The target is Protein LURP-one-related 7 from Arabidopsis thaliana.

Target sequence: MADSETPYHPDPEDLRRIPVDLFASKKLPGLSSGDLGFADSSEHLVFILRKSSSSLKSLLDSSGVPLFSISRLHNGVWELHKGDVEKRKDLVLTVKRTSKRFSKTESEVSFAGESSENLVIKGVPFQKSCTIYSQDSIVAQTSLMYKLRQIYVGRSKFRLTIFPGSIDHSLVVAMVAIFLQG

Starting nanobody, numbered sequentially along its chain: ELQLVESGGGLVQAGGSLTVSCAASGRTFSDYAMGWSRQAPGKERELVAGIYSGGSTYYADTVKGRFTISRDNAKNTLYLQMNSLKPEDTAMYYCAAEDYGSGWYEDFDYWGQGTQVTVSG

Backbone model:
């Protein structure tokens, strides 16, 4: 459990360097059956997404320590709380779908306790396509499988590129996880 | 290990109906999320319909109201019922499946070779 996980508390070292790629896969060394792993370019596990139900998931660090719980409300809004699904703590952010046209989806991310810094997510969830925007800047973007030839060798399903900025990588991964659930 | 074989494609007149099927072999597919994608010559592949292991469905706006995805877990078969077909529905239709059947895990791990649907008129 990380004490510095207030609503959005970026790790300064990671956020100020270069774009970071995380590779999502269900078949990584050390990954339990049923989990989705996010690994770095050296195939070291960084985050684990564990499903409890279609509306309730945990985001874990590489050691399996719960970072956030992800839950869907009856009105379709998603909430991210600190801690595990059984010991949920403070609300960190909400994600609400604002548009769906054809297969394209848009969602808005609202952070708890912070004034006005909403993010927009656009993409096609069923195709693992999403881009997270802070106003006009891209925070993170997934790449479709057919554009990533290395995925077939590493068995990654999609690549998530996180651009340098103020948003913690674990929050970016959580937002992606919420959006891609459709 | 899981193999997917599409069937039921063919030539059909505009306004007609056609059902394509996808048979899974090697395993019971009830735990899989499944979908149909299509690709017309010169166009990008388009996800047409999806169905999660829990039964929730997804449809592209281009086919909503005309196409119905369904699954028969006892027969390990996925179906796509296509009604009110239009020439622009002409494409190769691919069946796909994703391990563990979670909506979050809709990475399709297995793909069929496709069945051609041609809509004339």
């Amino acid at each position: 459990m990380a004490d510095s996980e207030t609503p959005y508390h970026p790790d300064p070292e990671d956020l100020r360097r270069i774009p970071v790629d995380l590779f999502a896969s269900k078949k990584l060394p050390g990954l339990s059956s049923g989990d989705l792993g996010f690994a770095d370019s050296s195939e070291h596990l960084v985050f684990i997404l564990r499903k409890s139900s279609s509306s309730l998931k945990s985001l874990l660090d590489s050691s399996g320590v719960p970072l956030f719980s992800i839950s869907r409300l009856h009105n379709g809004v998603w909430e991210l709380h600190k801690g595990d699904v059984e010991k949920r703590k403070d609300l960190v952010l909400t994600v609400k779908r604002t548009s769906k046209r054809f297969s394209k989806t848009e969602s808005e991310v609202s952070f708890a306790g912070e004034s006005s810094e909403n993010l927009v997510i656009k993409g096609v969830p069923f195709q693992k396509s999403c881009t997270i925007y802070s106003q006009d800047s891209i925070v993170a973007q997934t790449s479709l499988m057919y554009k990533l030839r290395q995925i077939y060798v590493g068995r990654s399903k999609f690549r998530l590129t996180i651009f340098p900025g103020s948003i913690d990588h674990s929050l970016v991964v959580a937002m992606v996880a919420i959006f891609l659930q459709g | 290990e899981l193999q997917l074989v599409e069937s039921g494609g063919g030539l059909v007149q505009a306004g007609g109906s056609l059902t394509v099927s996808c048979a899974a072999s090697g395993r019971t597919f009830s735990d899989y999320a499944m979908g149909w994608s299509r690709q017309a010559p010169g166009k990008e592949r388009e996800l047409v319909a999806g169905i999660y292991s829990g039964g929730s469905t997804y449809y592209a706006d281009t086919v909503k109201g005309r196409f119905t995805i369904s699954r028969d877990n006892a027969k390990n078969t996925l179906y796509l019922q296509m009604n009110s077909l239009k020439p622009e529905d002409t494409a190769m239709y691919y069946c796909a499946a994703e391990d563990y059947g979670s909506g979050w895990y809709e990475d399709f791990d297995y793909w069929g070779q496709g069945t051609q649907v041609t809509v004339s008129g």

All structures and outcomes described here are computed predictions, not experimental measurements.

What consequence does Y to W at position 100, in the binder's CDR3, have for binding? None is predicted: the variant fares as poorly as the starting design. Tryptophan offers a larger aromatic surface, but neither design settles into a reliable pose, so there are no contacts to compare. The starting design remains the template, the best design so far and the one on which each variant is built.

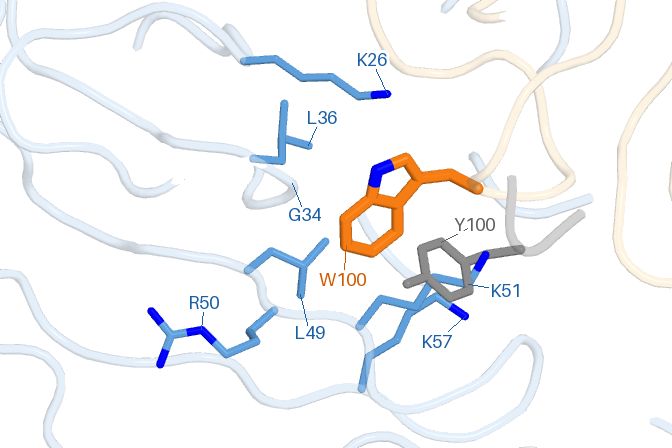
Y to W at position 100, with the old binder laid onto the new pose, the old side chain gray, the new one orange, and target residues including K26, L36 and L49 blue. These views use one predicted model apiece and draw its polar contacts as dashes; the text goes by what most predictions agree on, which may be fewer bonds.

What is the expected outcome of S to D at position 30 with G to A at position 35, both in CDR1? Probably unchanged binding, as poor as before. The added negative charge and methyl group leave the binder without a dependable placement on the target, and neither substitution is kept.

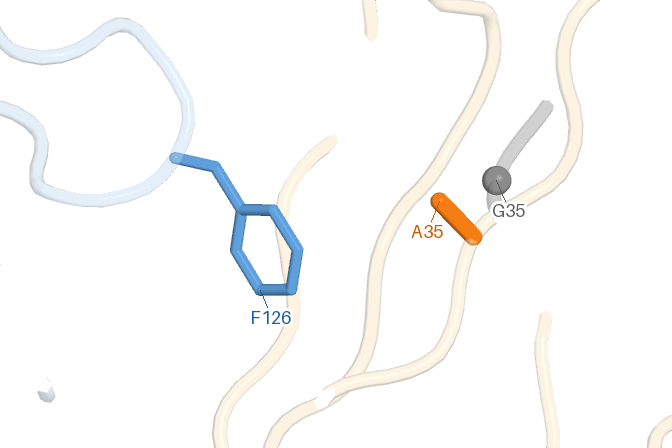
G to A at position 35, shown with target F126.

Would G to W at position 101, in CDR3, hurt how this binder sticks to the target? No, it is predicted to do just as poorly as the template. A bulky ring replaces a residue with no side chain, yet the pose remains too uncertain to interpret. The template stays as it is.

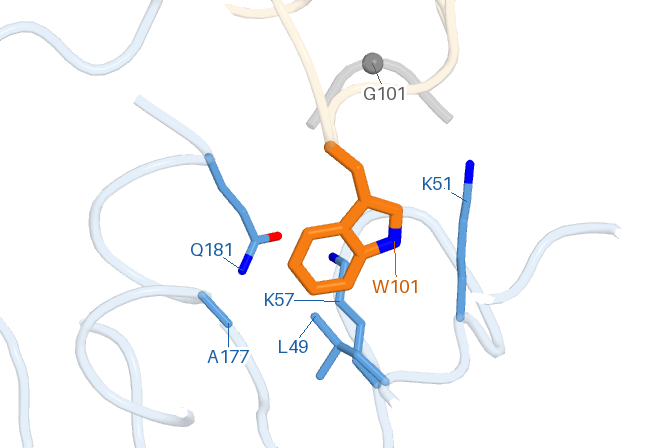
G to W at position 101, with the old binder laid onto the new pose and target L49, K51, K57, A177 and Q181 drawn.

Does Y to M at position 52 in CDR2, together with Y to I at position 105 and D to E at position 107 in CDR3, favor binding or disfavor it? Neither, it seems: the prediction is equally poor. Two aromatic side chains become nonaromatic and an acid grows longer, but no trustworthy interface emerges. None of these is carried forward.

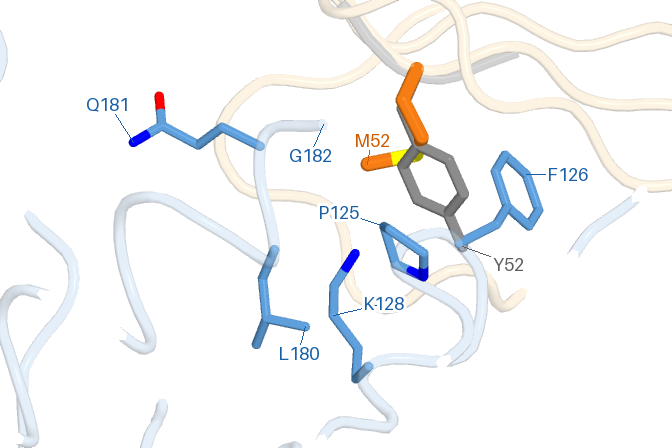
Y to M at position 52, with the old binder superposed on the new pose beside target residues including P125, F126 and Q181.

Is the variant with Y to T at position 52 in CDR2 and G to E at position 103 in CDR3 predicted to improve on the template? Yes, and by a large margin. Where there was no reliable pose, binder T52 now rests against target P125 and F126 and hydrogen bonds to the backbone of target Q181. Binder E103 only grazes target K157.

Threonine is short and carries both a methyl and a hydroxyl, so it plausibly suits a spot where nonpolar rings lie beside exposed backbone. Tyrosine may be too long there, and methionine lacks the hydroxyl. Because the substitutions arrive together, however, neither can take the credit alone. Both enter the template.

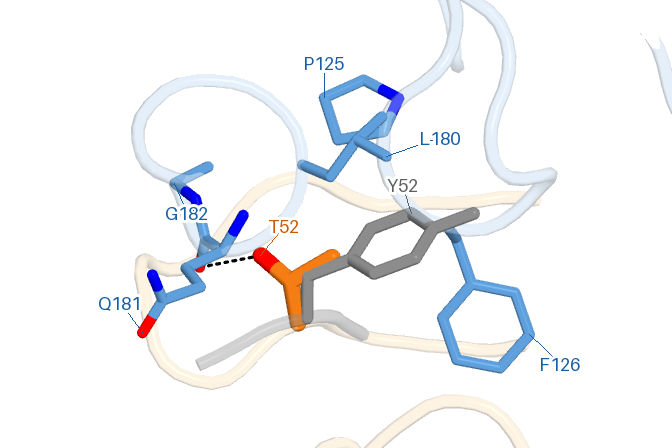
Y to T at position 52, with the old binder laid onto the new pose and target P125, F126, L180, Q181 and G182 drawn.

Do E to D at position 98, Y to W at position 100 and Y to S at position 105, all in CDR3, make this a better binder? No, it is predicted to be about the same. Binder E98 forms a salt bridge with target K128, whereas D98 pairs with target K26 and K157. Binder W100 retains the tyrosine's packing against target K26, L36, L49 and K57, extends it to R50, K51 and K157, and hydrogen bonds to the backbone of target G34. Position 105 has no lasting contact either way.

Elsewhere, binder G54 and T57 lose hydrogen bonds to target R97 and F102, respectively, so gains and losses may cancel. The template is unchanged.

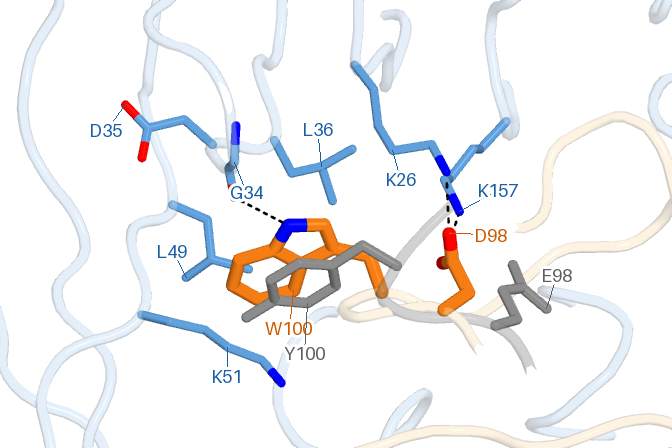
Y to W at position 100 and E to D at position 98, among target residues including K26, G34, L36 and K157.

What happens to binding with D to Q at position 99 and E to S at position 103, both in CDR3? Predicted binding hardly changes. Binder D99 has a salt bridge with target K51 and a hydrogen bond from its backbone to target K26, while the neutral Q99 merely lies against K51. Position 103 swaps a faint contact with target K157 for faint ones with F126, Q127 and K128. New salt bridges, from binder D31 to target K51 and binder E98 to target K157, may compensate for the lost pairing. Neither substitution is retained.

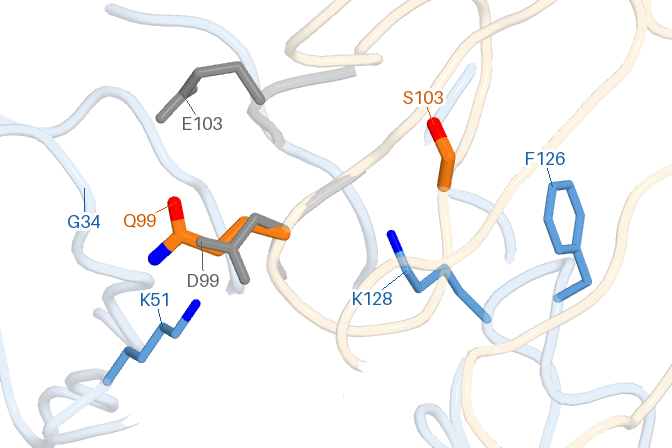
E to S at position 103 and D to Q at position 99, with the old binder superposed on the new pose beside target G34, K51, F126 and K128.

What outcome is expected from W to Y at position 104 with D to Y at position 107, both in CDR3? Probably much the same binding. Binder W104 leans on target Y146. Its replacement does too, while also meeting target M145 and hydrogen bonding to the backbone of target S156. Position 107 goes from no persistent contact to brushing target R149. Meanwhile, binder L47 loses target F126 and binder Y100 loses target L49, which may offset the gains. The template stands.

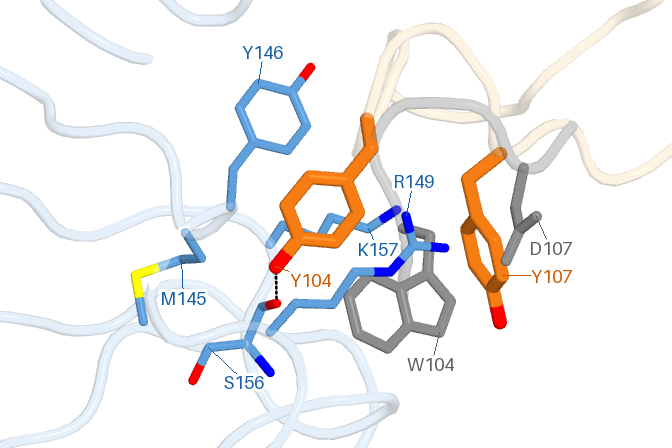
W to Y at position 104 and D to Y at position 107, with the old binder laid onto the new pose and target M145, Y146, R149, S156 and K157 drawn.

Would Y to W at position 100 with G to F at position 101, neighbors in CDR3, hurt binding? No, the pair is actually predicted to help. Binder W100 keeps the contacts with target K26, L36, L49 and K57 and adds Q181. Binder G101 scarcely reaches target K128, but F101 nestles against target L36, K128, F158 and L180, and its backbone hydrogen bonds to target K26.

The phenyl ring probably covers a hydrophobic patch that glycine leaves bare, though no variant isolates its effect. Tryptophan at either position did not help the starting design, perhaps because such packing pays only once the binder has a settled pose. Both substitutions join the template.

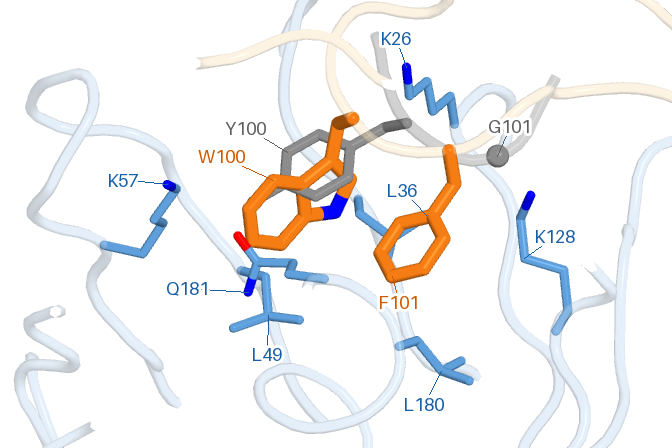
Y to W at position 100 and G to F at position 101, among target residues including L36, L49, K128 and L180.

Does S to G at position 102, in CDR3, favor binding or disfavor it? Neither, according to the prediction. Binder S102 has only a glancing contact with target K128, and G102 hydrogen bonds to that lysine through its backbone. Binder E98 shifts its salt bridge from target K128 to K157, and binder W100 loses target Q181. The contacts appear to rearrange without net benefit, and the template keeps serine.

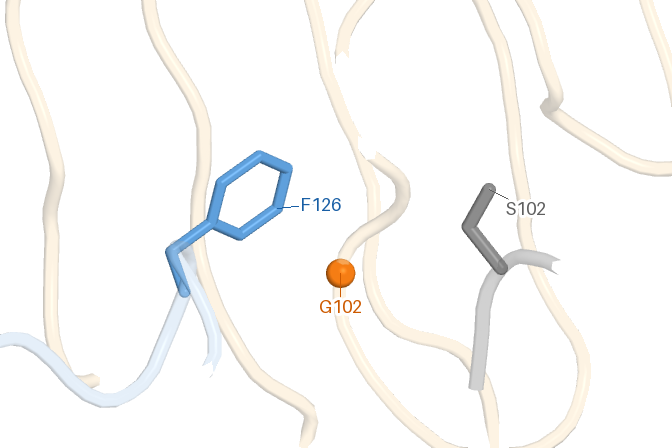
S to G at position 102, with the old binder superposed on the new pose and target F126 drawn.

Is E to G at position 106, in CDR3, predicted to be an improvement on the template? No, the two are roughly equal. Neither residue holds a consistent contact with the target, which may be why removing the side chain matters little. Elsewhere, binder F101 gains target L49 but loses K128, and binder S56 loses its hydrogen bond to target R97. The glutamate stays.

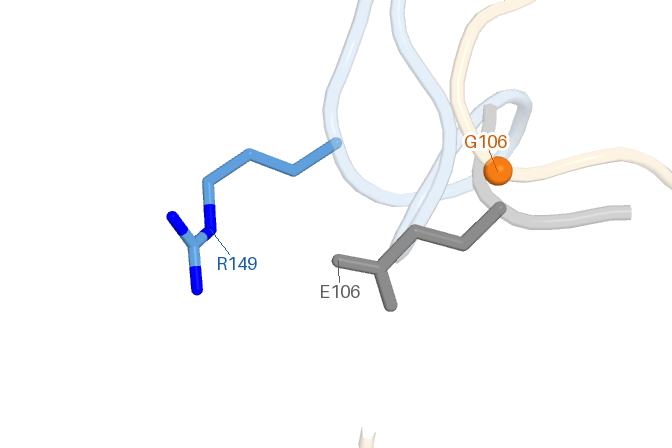
E to G at position 106, shown with target R149.

Does W to Y at position 104 in CDR3, this time alone, make this a better binder? Yes, it is predicted to. In this template, binder W104 only skims target G154 and R155, whereas Y104 sits against target R155 and K157, although binder G54 loses a backbone hydrogen bond to target R97.

The smaller ring may fit more closely along these long, positively charged side chains. The same substitution brought no gain earlier, when position 107 changed with it and binder W100 and F101 were absent, so its value seems to depend on the surrounding loop. It now enters the template.

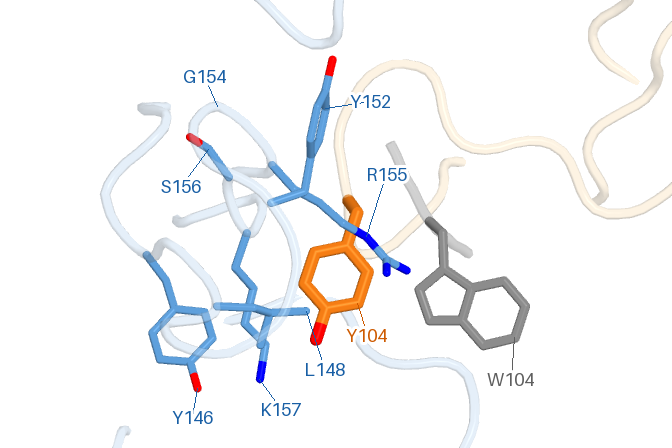
W to Y at position 104, among target residues including Y146, G154, R155 and K157.

What consequence do D to Q at position 99 and Y to W at position 104, both in CDR3, have for binding? Predicted binding becomes weaker. Binder Q99 gives up the aspartate's salt bridge with target K51 and its backbone hydrogen bond to target K26, instead contacting K51 through packing and a backbone hydrogen bond. Binder W104 trades target R155 for L144, still lies against target K157, and hydrogen bonds to it through its backbone. Binder A33 also loses target F126.

Undoing the helpful tyrosine is a likely cause, since glutamine at position 99 was tolerated in an earlier combination, but the lost charge may contribute. The template is retained.

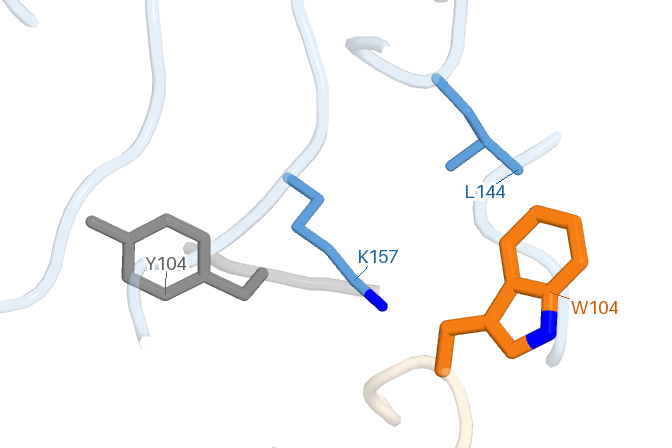
Y to W at position 104, with the old binder laid onto the new pose beside target L144 and K157.

What is the expected outcome of F to M at position 101 with E to Y at position 103, both in CDR3? Probably diminished binding. Binder M101 keeps target L36, K128, A177 and L180, adding Q181 and a backbone hydrogen bond to K128, but loses the phenylalanine's contacts with target F38 and F158. In this template, binder E103 touches and hydrogen bonds to target S25 and pairs backbone to backbone with target F158. Binder Y103 exchanges all this for packing against target K128 and L144.

The loss of aromatic packing, of hydrogen bonds, or of both could explain the decline. Neither substitution is kept.

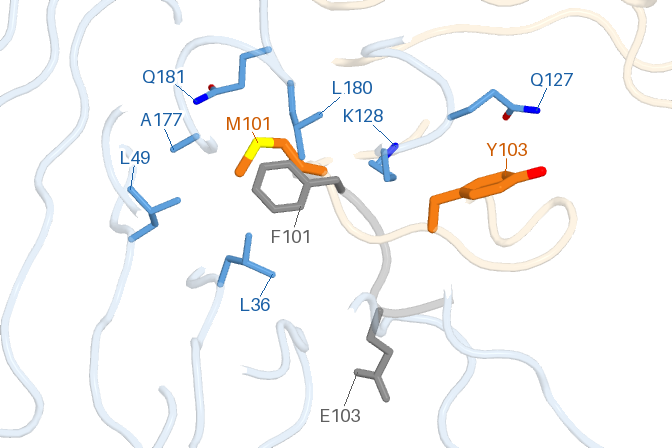
F to M at position 101 and E to Y at position 103, among target residues including L36, K128, A177 and L180.

The best design overall carries Y to T at position 52, Y to W at position 100, G to F at position 101, G to E at position 103 and W to Y at position 104. It is predicted to bind far better than the starting design, with moderate confidence in its modelled interface.

Final sequence: ELQLVESGGGLVQAGGSLTVSCAASGRTFSDYAMGWSRQAPGKERELVAGITSGGSTYYADTVKGRFTISRDNAKNTLYLQMNSLKPEDTAMYYCAAEDWFSEYYEDFDYWGQGTQVTVSG

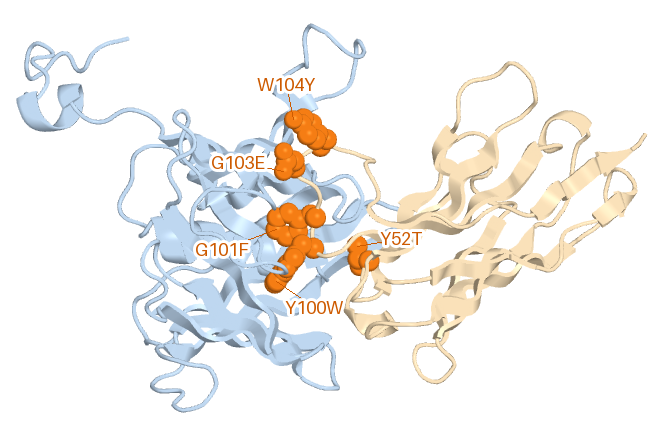
The whole final complex, with the target pale blue, the binder pale orange, and the side chains that differ from the start as orange spheres.

Against this target, the predictions favor an interface carried largely by an aromatic stretch of CDR3. Tryptophan at binder position 100 spreads over target L36, L49 and nearby lysines, phenylalanine at 101 meets the hydrophobic patch of target L36, F38, F158, A177 and L180, and tyrosine at 104 lies along target R155 and K157. Of these, only the tyrosine shows a predicted benefit on its own. The predictions also favor, as a pair, a small hydroxyl-bearing residue at binder position 52, beside target P125, F126 and Q181, and glutamate at 103, which reaches target S25.

Around this core, binder A33, L47, Y58 and F108 gather on target F126, and binder E98, D99, D107 and D109 pair with target K128, K51, R155 and K26, respectively. Binder Y105, replaceable in an earlier template, is well engaged in the final model with target Q127, K128, L144 and F158, so its earlier tolerance may no longer hold.

The predictions disfavor methionine at binder position 101 combined with tyrosine at 103, and glutamine at 99 combined with tryptophan at 104. Bulk alone earns nothing while the pose is uncertain. What they favor is rings sized to their own patch of the target, supported by hydrogen bonds and by acids facing its lysines and arginines.